# Changing an antibody at a helical site on a glutamate synthase domain protein

A cysteine marks the helical face of this site, with a serine, an alanine and a leucine close by and charged residues on either side. It belongs to our target, a glutamate synthase central-N domain-containing protein from Rhabditida, possibly represented here by just one domain. The binder is an antibody Fv. All structures and binding effects below are computed estimates that experiments would have to confirm.

Target sequence: MMLSYLQVLKRTTYKGWRTKVIDIVYPTQHDSKGLVPALDRICSEACAAALDGYQVIVLSDRRVCRQLVAISPLLALGAVHQCLLKQQLRMKVAFSMIIYG

Starting design: VH: DVQLQESGPSLVKPSQTLSLTCSVTGDSISLGKWSWIRKFPGNRLEYMGYVYYDGNTYYNPSLKSRISITRDTSKNQYYLDLNSVTTEDTATYYCANGDLDYWGQGTLVTVSA VL: DIVLTQSPATLSVTPGNSVSLSCRASQSVLNNLHWYQQKSHESPRLLIKYAKYLESGIPSRFSGSGSGTDFTLSINSVETEDFGMYFCQQDFRGPVTFGGGTKLEIK

Predicted starting complex, target first:
Amino acid sequence: MMLSYLQVLKRTTYKGWRTKVIDIVYPTQHDSKGLVPALDRICSEACAAALDGYQVIVLSDRRVCRQLVAISPLLALGAVHQCLLKQQLRMKVAFSMIIYG
Amino acid sequence: DVQLQESGPSLVKPSQTLSLTCSVTGDSISLGKWSWIRKFPGNRLEYMGYVYYDGNTYYNPSLKSRISITRDTSKNQYYLDLNSVTTEDTATYYCANGDLDYWGQGTLVTVSA
Amino acid sequence: DIVLTQSPATLSVTPGNSVSLSCRASQSVLNNLHWYQQKSHESPRLLIKYAKYLESGIPSRFSGSGSGTDFTLSINSVETEDFGMYFCQQDFRGPVTFGGGTKLEIK
């Protein structure tokens, strides 16, 4: 997916499409112990968004900073994809990515 | 070390606005979510809402017409305003971070004529 | 709103024995169920995130299990410092909600 196309989808709700942005970051201070709970958070947010009628899920590392480390976008996408499949929700949503670094 | 501390009046009259401040040290409120929770007599907890780092807010629908959560990043403080209070708003009010793993000590606010 | 029902309301136990506390959700919350302890005159303390992940600094005698609608907090060999209120909390969908609590008290 092209980033410009996905950013347009993110910004528009007047076409009847709802976009959910999910931050793929977690506190730097949590180190390796923070990764698995962060993946669980991201997956549950995706599942809730699908059940709430969102059509597009955007995985974003935009908030990465000194205090927040980004999850690998590939790992986050794979985890969310598998979680949605397990919950029989994968067909309800499309993915997009906003990656700043 | 992250610390949160509530401050404000302990007594508010019905129909007035309850206004509280949360002072945060050890972390910047320009990142993450910053929450308000209250505990009623009888140990019932209610999540009130949050303010997000970009200024967006979430309010519990039960409070949405009465609640406002704002922040001042220069003071590293965020605020709760609850309008048109009644005696049923008597509770201990807590501020907490978004993960709800750091909580303030709580402040009891009594709404009484 | 997703209602969390905790049982029992009060649980009396002799120190050294093990206990289990129940939290049942009115609809699935997947793994988005968290456990808190609150002692008298203290703020809530997070024990377990996402049903089973023990928070840093929490003794290993605490553990959590379950998914979907049925969740359990277990305390193996209760110590005197463990007495107090225990709350479950969900943040899966709709407003964040808490259970009504279980009071753990000395028998």
């Amino acid at each position: 997916m092209m980033l410009s196309y996905l950013q347009v989808l993110k910004r528009t709700t007047y076409k009847g499409w709802r976009t959910k942005v999910i931050d793929i970051v977690y506190p730097t201070q949590h180190d390796s112990k923070g990764l698995v709970p962060a993946l669980d958070r991201i997956c549950s947010e995706a599942c809730a968004a699908a059940l709430d009628g969102y059509q597009v899920i955007v995985l974003s590392d935009r908030r990465v900073c000194r205090q927040l480390v980004a999850i690998s976008p590939l790992l986050a996408l794979g985890a969310v994809h598998q979680c949605l499949l397990k919950q029989q929700l994968r067909m309800k949503v499309a993915f997009s990515m906003i990656i700043y670094g | 070390d992250v610390q949160l501390q509530e401050s404000g009046p302990s007594l508010v009259k019905p129909s007035q606005t309850l206004s509280l401040t949360c002072s945060v040290t050890g972390d910047s409120i320009s990142l993450g979510k910053w929450s308000w929770i209250r505990k009623f007599p009888g140990n019932r907890l209610e999540y009130m809402g949050y303010v997000y780092y970009d200024g967006n807010t979430y309010y519990n629908p039960s409070l949405k017409s009465r609640i406002s959560i704002t922040r001042d990043t220069s003071k590293n403080q965020y605020y709760l305003d609850l309008n048109s209070v009644t005696t049923e708003d008597t509770a201990t009010y807590y501020c907490a971070n978004g993960d709800l793993d750091y909580w303030g000590q709580g402040t009891l606010v009594t709404v009484s004529a | 709103d997703i209602v969390l029902t905790q049982s029992p309301a009060t649980l009396s136990v002799t120190p050294g024995n093990s206990v289990s506390l129940s939290c049942r959700a009115s609809q699935s919350v997947l793994n988005n169920l968290h456990w808190y302890q609150q002692k008298s005159h203290e703020s809530p303390r997070l024990l377990i995130k996402y049903a089973k992940y023990l928070e840093s600094g929490i003794p290993s005698r605490f553990s959590g299990s379950g998914s979907g609608t049925d969740f359990t907090l277990s305390i193996n060999s209760v110590e005197t410092e463990d007495f107090g209120m225990y709350f479950c909390q969900q943040d899966f969908r709709g407003p964040v909600t808490f259970g009504g609590g279980t009071k753990l008290e000395i028998k």

Numbering runs sequentially along each chain, rather than by an antibody scheme. Binder residues carry the label VH or VL, and unlabelled residues are the target's.

At the start, the VL loops cover the helical stretch from Val36 to Asp52 and reach Gln87. The VH loops meet Asp23 on a strand and Arg63, Cys65 and Gln67 in a loop. Each design is made from, and compared with, the working design, meaning the best so far.

## VL p.Leu30Thr

VL p.Leu30Thr gives a far poorer predicted binder. In CDR-L1, VL Leu30 rests against Cys47 and Gln87, whereas the threonine variant cannot be placed reliably on the target. Threonine is shorter and more polar, so it probably covers the cysteine less well.

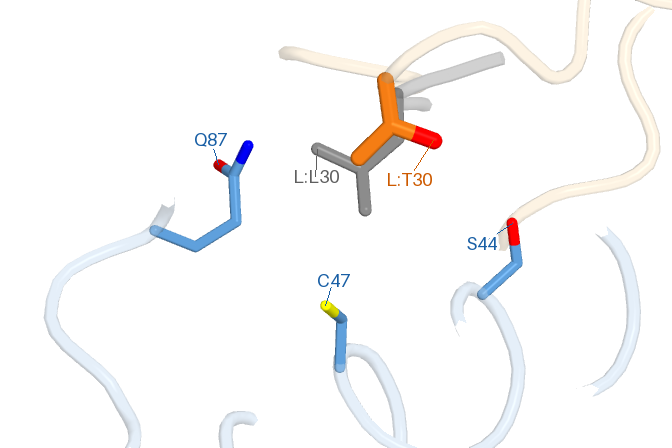
VL p.Leu30Thr near Ser44, Cys47 and Gln87, with the old side chain in gray, the new one in orange and target residues in blue. The close-ups each come from a single predicted structure, whose polar contacts are dashed; the text goes by what most predictions agree on, which may be fewer bonds.

## VL p.Arg93Ser

With VL p.Arg93Ser, the design is a much poorer predicted binder. VL Arg93, in CDR-L3, lies along Ala48 and Leu51, hydrogen-bonds to the Leu51 backbone and forms a salt bridge with Asp52. Arginine suits this spot because it combines a nonpolar stalk with a positive, hydrogen-donating tip. Serine lacks both reach and charge, which may explain why no dependable binding mode emerges.

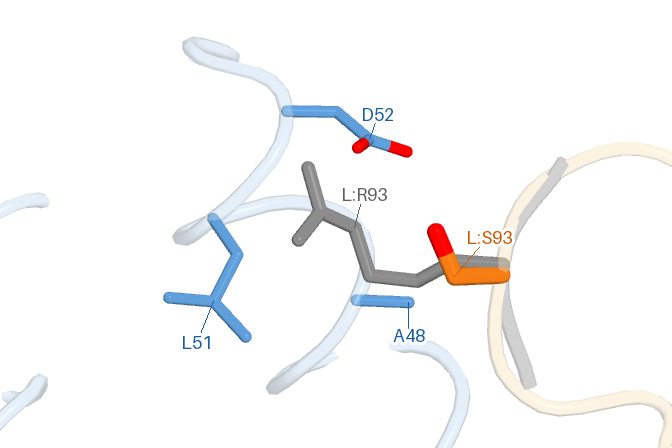
VL p.Arg93Ser overlaid on the earlier design's pose, beside Ala48, Leu51 and Asp52.

## VH p.Ser30Thr

VH p.Ser30Thr leaves predicted binding about the same. Neither residue keeps a lasting contact with the target from this CDR-H1 position, so the extra methyl group presumably has little to help or hinder. The working design keeps its serine.

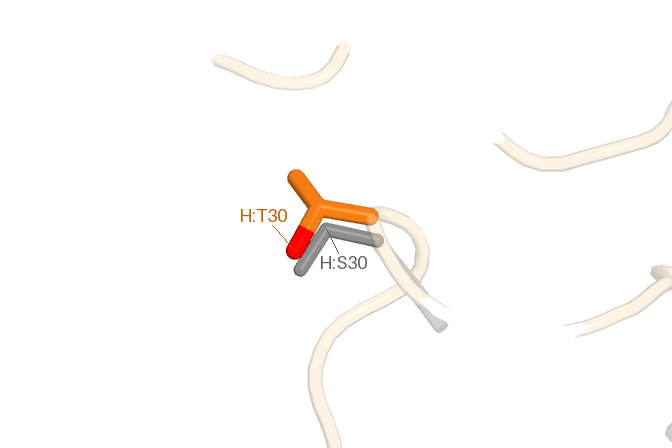
VH p.Ser30Thr, with no target residue near enough to be drawn.

## VL p.Arg93Tyr

A far poorer predicted binder results from VL p.Arg93Tyr, and its position on the target is uncertain. Tyrosine could in principle cover Ala48 and Leu51, but its rigid, neutral ring cannot reproduce the salt bridge to Asp52. Bulk alone appears to be no substitute for arginine.

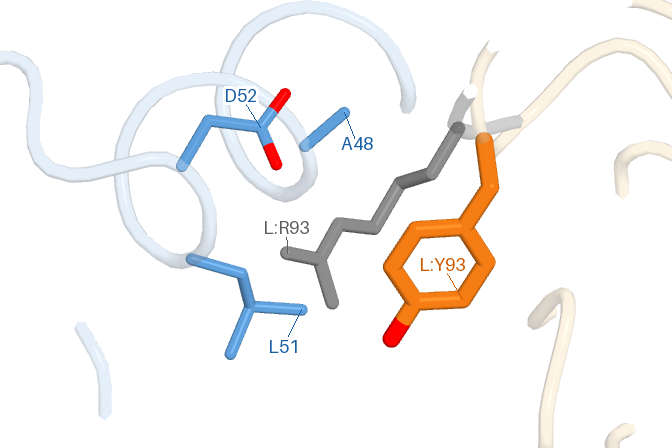
VL p.Arg93Tyr set onto the earlier design's pose, with Ala48, Leu51 and Asp52.

## VH p.Tyr52Lys and VL p.Leu30Asn/p.Arg93Ser

Together, VH p.Tyr52Lys and VL p.Leu30Asn/p.Arg93Ser make a much poorer predicted binder, with no trustworthy placement. VH Tyr52, in CDR-H2, normally hydrogen-bonds to Asp23 and Arg63 and leans on the latter. It is replaced along with the leucine at Cys47 and the arginine at Asp52. Since VL p.Arg93Ser is very damaging alone, we cannot judge the other changes.

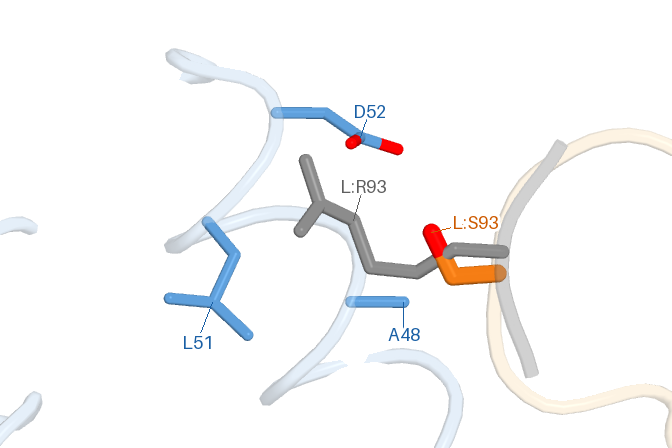
VL p.Arg93Ser from this combination, superposed on the earlier design's pose near Ala48, Leu51 and Asp52.

## VL p.Asn32Asp

VL p.Asn32Asp yields a better predicted binder. VL Asn32, in CDR-L1, hydrogen-bonds to Ser44, and the aspartate keeps that bond while also fitting snugly against the serine. Nearby, VL Asn31 gains a hydrogen bond to Asp40, and the framework residue VL Lys49 meets Pro37.

Aspartate has almost the shape of asparagine, but its charged carboxylate is a stronger acceptor for a hydroxyl group. That may help seat the loop on the helix. This becomes the working design.

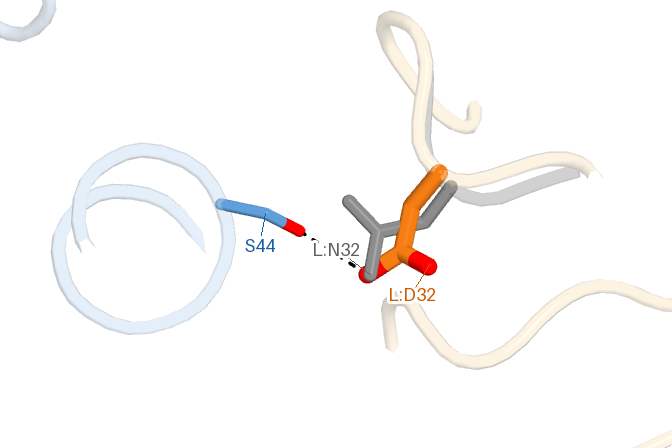
VL p.Asn32Asp next to Ser44.

## VH p.Tyr52Arg and VL p.Tyr53Lys/p.Phe92Tyr

The design carrying VH p.Tyr52Arg and VL p.Tyr53Lys/p.Phe92Tyr is a far poorer predicted binder and settles into no reliable arrangement. In the working design, VH Tyr52 bonds to Asp23. VL Tyr53, in CDR-L2, covers Val36, Pro37 and Asp40 and hydrogen-bonds to that aspartate, while VL Phe92, in CDR-L3, covers Cys47, Ala48 and Leu51. Trading rings for flexible cations could cost packing, and a hydroxyl could be awkward on a nonpolar patch, but the effects cannot be separated.

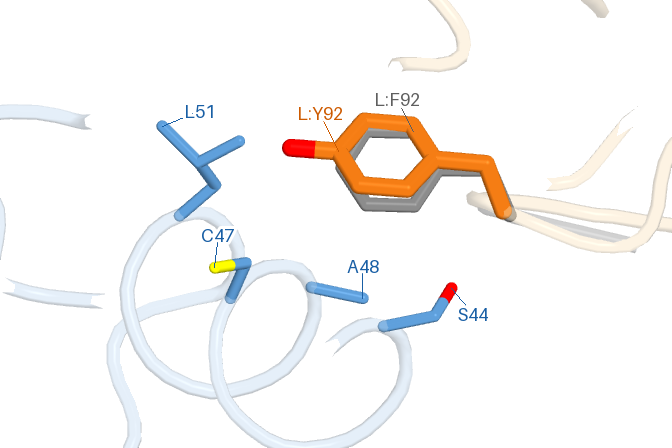
VL p.Phe92Tyr placed on the earlier design's pose, facing Ser44, Cys47, Ala48 and Leu51.

## VL p.Tyr53Pro

VL p.Tyr53Pro produces a much poorer predicted binder, whose docking is unresolved. Proline has neither the broad ring that covers Val36 and Pro37 nor a hydroxyl for Asp40. It also restricts the backbone, so loop distortion may add to the lost contacts.

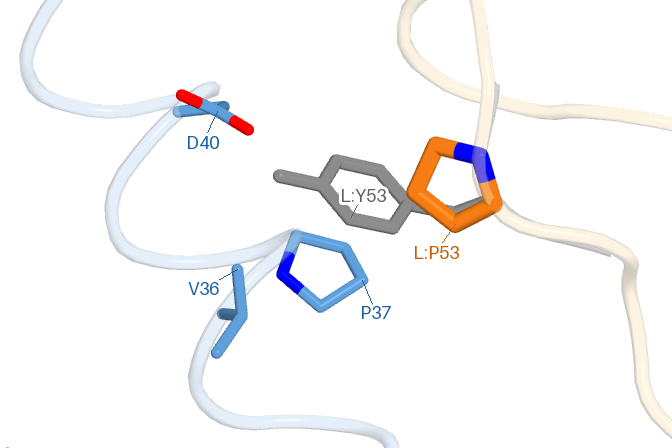
VL p.Tyr53Pro overlaid on the earlier design's pose, alongside Val36, Pro37 and Asp40.

## VH p.Asp101Ala and VL p.Tyr53Phe/p.Arg93Leu

Combining VH p.Asp101Ala with VL p.Tyr53Phe/p.Arg93Leu gives a far poorer predicted binder. VH Asp101, in CDR-H3, only grazes His30. The VL changes preserve nonpolar surface but remove the groups that bond to Asp40, Asp52 and the Leu51 backbone, and no convincing complex is found. Those polar groups plausibly matter, though no single change can be blamed.

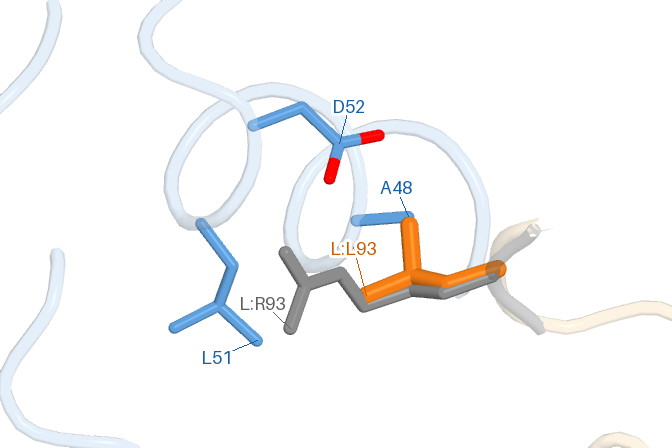
VL p.Arg93Leu superposed on the earlier design's pose, near Ala48, Leu51 and Asp52.

## VH p.Tyr52Asp

With VH p.Tyr52Asp, we get a better predicted binder. The tyrosine's hydrogen bond to Asp23 disappears, and the aspartate makes no persistent contact of its own. Neighbouring VH Tyr53 now bonds to Asp23 instead, while VL Lys49 loses touch with Pro37.

The contacts do not clearly explain the gain. Removing one ring may let its neighbour settle, or a negative charge may suit this arginine- and lysine-rich side of the site. The change joins VL p.Asn32Asp in the working design.

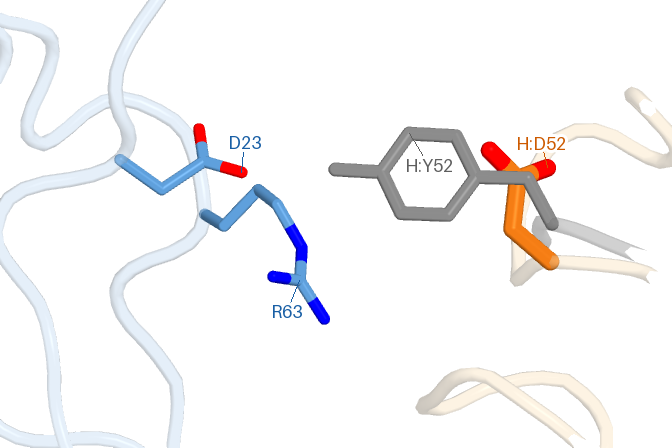
VH p.Tyr52Asp with Asp23 and Arg63.

## VL p.Phe92Trp

VL p.Phe92Trp makes the design a much poorer predicted binder. Phenylalanine fits against Cys47, Ala48 and Leu51, but with tryptophan the antibody finds no well-defined seat. Both are aromatic, so the likely difficulty is the larger indole crowding the helix.

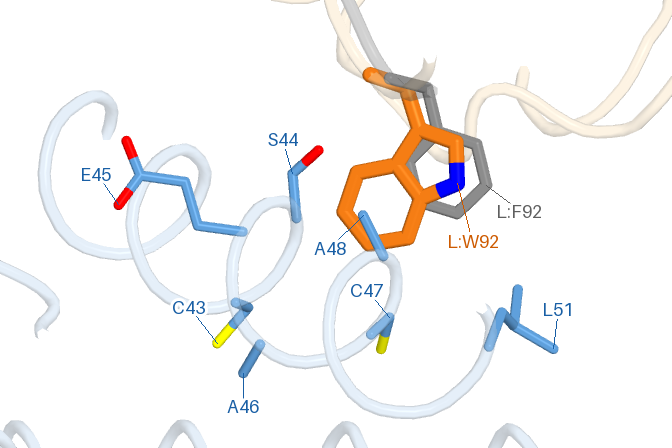
VL p.Phe92Trp laid onto the earlier design's pose, against the stretch from Cys43 to Ala48 and Leu51.

## VL p.Asp32His

The VL p.Asp32His design is a far poorer predicted binder, with no credible bound orientation. Histidine replaces the compact carboxylate that bonds to and nestles against Ser44 with a bulkier, largely neutral ring. It probably fits badly so close to the helix.

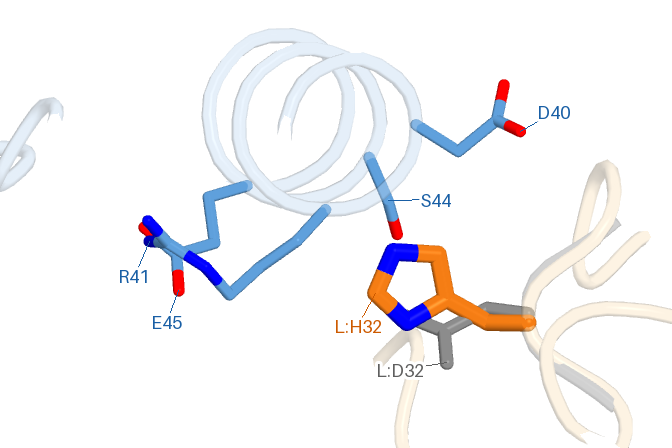
VL p.Asp32His set onto the earlier design's pose, near Asp40, Arg41, Ser44 and Glu45.

## VL p.Asp32Gln

VL p.Asp32Gln gives a poorer predicted binder. Glutamine still touches Ser44 but loses the hydrogen bond, and the interface shifts. VL Leu30 gains contact with Ser44, VL Asn31 bonds to it, and VH Asp54 forms a salt bridge with Arg62. Meanwhile VH Leu31 leaves Gln67, VL Leu30 leaves Gln87, and VL Tyr50 no longer rests on Asp40.

The new contacts evidently do not compensate. Across the residues tried, VL position 32 seems to favor a short acceptor, preferably a charged one.

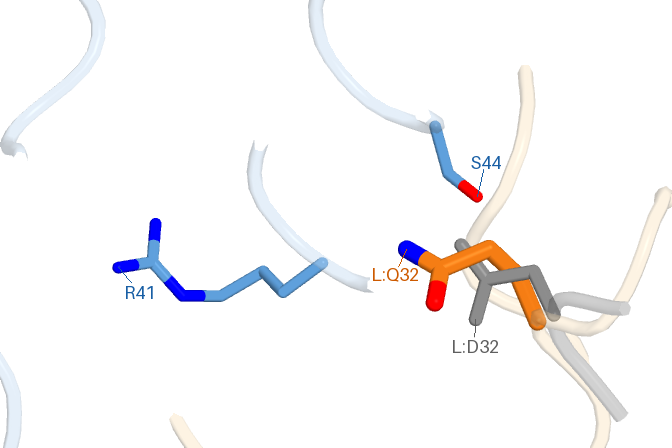
VL p.Asp32Gln beside Arg41 and Ser44.

## VH p.Tyr53Asp and VL p.Leu30Tyr/p.Tyr50Lys

A much poorer predicted binder comes from VH p.Tyr53Asp with VL p.Leu30Tyr/p.Tyr50Lys. VH Asp53 forms a salt bridge with Arg63, replacing the tyrosine's packing there and its bond to Asp23. VL Tyr30 touches Ser44, Cys83 and Gln87 but leaves Cys47. In CDR-L2, VL Tyr50 lies against Asp40 and Arg41, whereas lysine only skims them and Ser44.

Elsewhere, VL Asn31 loses its bond to Asp40, VL Asp32 its close fit on Ser44, and VL Tyr53 its contact with Val36. The hold on the helix appears to loosen despite the new salt bridge, although the responsible change is not isolated.

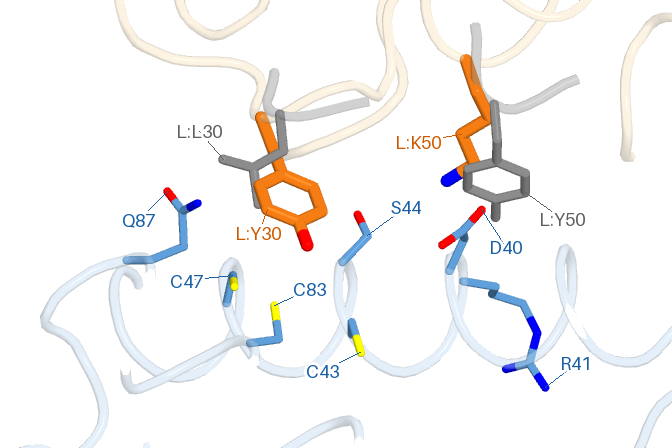
VL p.Leu30Tyr/p.Tyr50Lys among Asp40, Arg41, Ser44, Cys47, Cys83 and Gln87.

## VH p.Tyr102Phe and VL p.Tyr53Arg/p.Arg93Ser

VH p.Tyr102Phe plus VL p.Tyr53Arg/p.Arg93Ser is a far poorer predicted binder that cannot be positioned with any certainty. VH Tyr102, in CDR-H3, merely brushes Gln29. Arginine at VL position 53 could pair with Asp40 but gives up the ring over Val36 and Pro37. Losing VL Arg93 may suffice to explain the result, given its earlier effect alone.

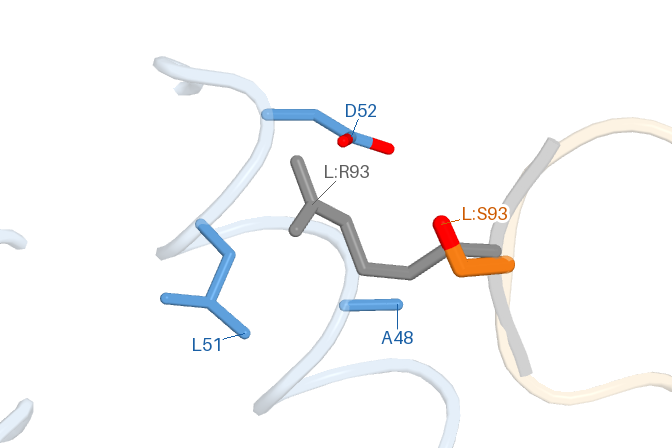
VL p.Arg93Ser from this combination, overlaid on the earlier design's pose with Ala48, Leu51 and Asp52.

## VL p.Arg93Asp

Reversing the charge with VL p.Arg93Asp gives a much poorer predicted binder, again without a dependable placement. Aspartate is too short to replace the contacts along Ala48 and Leu51, and would probably repel Asp52. Like serine and tyrosine, it lacks the long reach to a positive tip that this position seems to need.

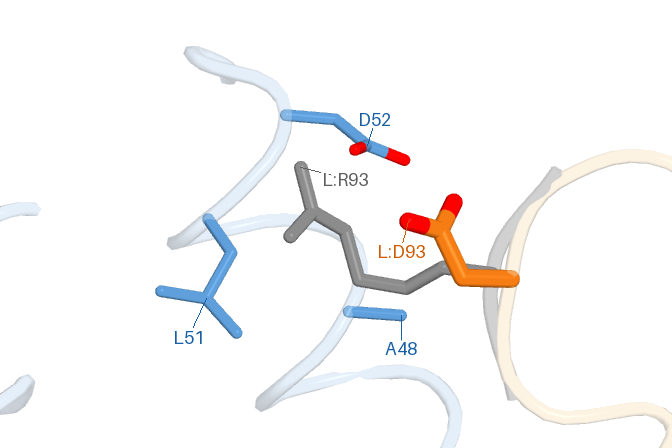
VL p.Arg93Asp superposed on the earlier design's pose, facing Ala48, Leu51 and Asp52.

## VH p.Gly55Glu/p.Asn56Asp and VL p.Asp91Asn

VH p.Gly55Glu/p.Asn56Asp with VL p.Asp91Asn makes a better predicted binder. None of the original residues holds a steady target contact. Now VH Asp56 forms salt bridges with Lys10 and Arg11, VH Glu55 lightly touches Arg11, and VL Asn91 remains unengaged. VH Asp52 also pairs with Lys10, and VH Asp54 rests against and hydrogen-bonds to Gln7. The contacts of VH Leu31 with Gln67 and VL Leu30 with Gln87 are lost.

The more acidic CDR-H2 appears to recruit the target's basic N-terminal helix, although no change is tested separately. All three are carried forward.

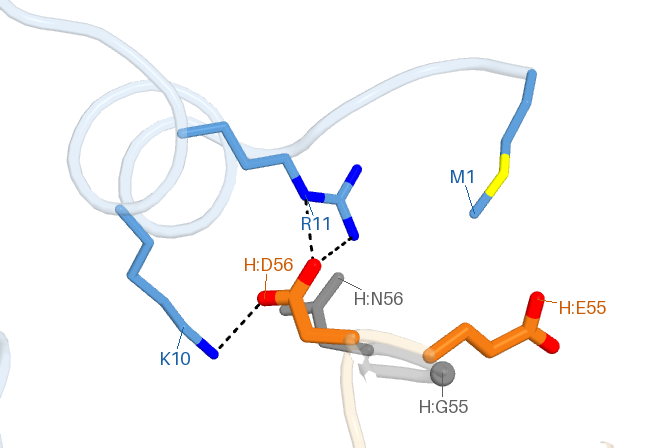
VH p.Gly55Glu/p.Asn56Asp near Met1, Lys10 and Arg11, with the old binder laid onto the new pose.

## The resulting design

The best design overall carries VH p.Tyr52Asp/p.Gly55Glu/p.Asn56Asp and VL p.Asn32Asp/p.Asp91Asn. It is a far better predicted binder than the starting design, and its interface is modelled with confidence.

Final design: VH: DVQLQESGPSLVKPSQTLSLTCSVTGDSISLGKWSWIRKFPGNRLEYMGYVDYDEDTYYNPSLKSRISITRDTSKNQYYLDLNSVTTEDTATYYCANGDLDYWGQGTLVTVSA VL: DIVLTQSPATLSVTPGNSVSLSCRASQSVLNDLHWYQQKSHESPRLLIKYAKYLESGIPSRFSGSGSGTDFTLSINSVETEDFGMYFCQQNFRGPVTFGGGTKLEIK

In this complex, VH Asp54 also forms salt bridges with Lys10 and Arg62 and a backbone hydrogen bond with Arg11. VH Tyr102 bonds to Gln29, and VL Lys49 again meets Pro37.

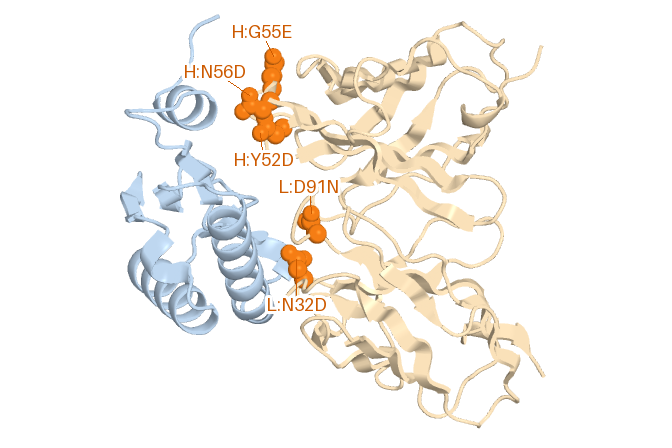
The whole final complex, with the target in pale blue, the binder in pale orange and side chains that differ from the start as orange spheres.

## What this target wants from a binder

On the central helix, the predictions favor closely fitting side chains: leucine at VL 30 against Cys47, phenylalanine at VL 92 over Cys47, Ala48 and Leu51, and arginine at VL 93 reaching Asp52. Ser44 is best served by a short carboxylate at VL 32. Tyrosines at VL 50 and 53 cover the stretch from Val36 to Arg41, though only VL 53 is tested alone, and only against proline.

On the VH side, the predictions favor an acidic CDR-H2, with aspartates at 52, 54 and 56 facing the basic patch of Lys10, Arg11 and Arg62. VH Tyr53 stays in place to link Asp23 and Arg63.

They argue against replacing VL Arg93, enlarging VL 32 or VL 92, shortening VL Leu30 to threonine, or putting proline at VL 53. Above all, they favor adding complementary charge at the edge of the site while preserving the fit on the central helix.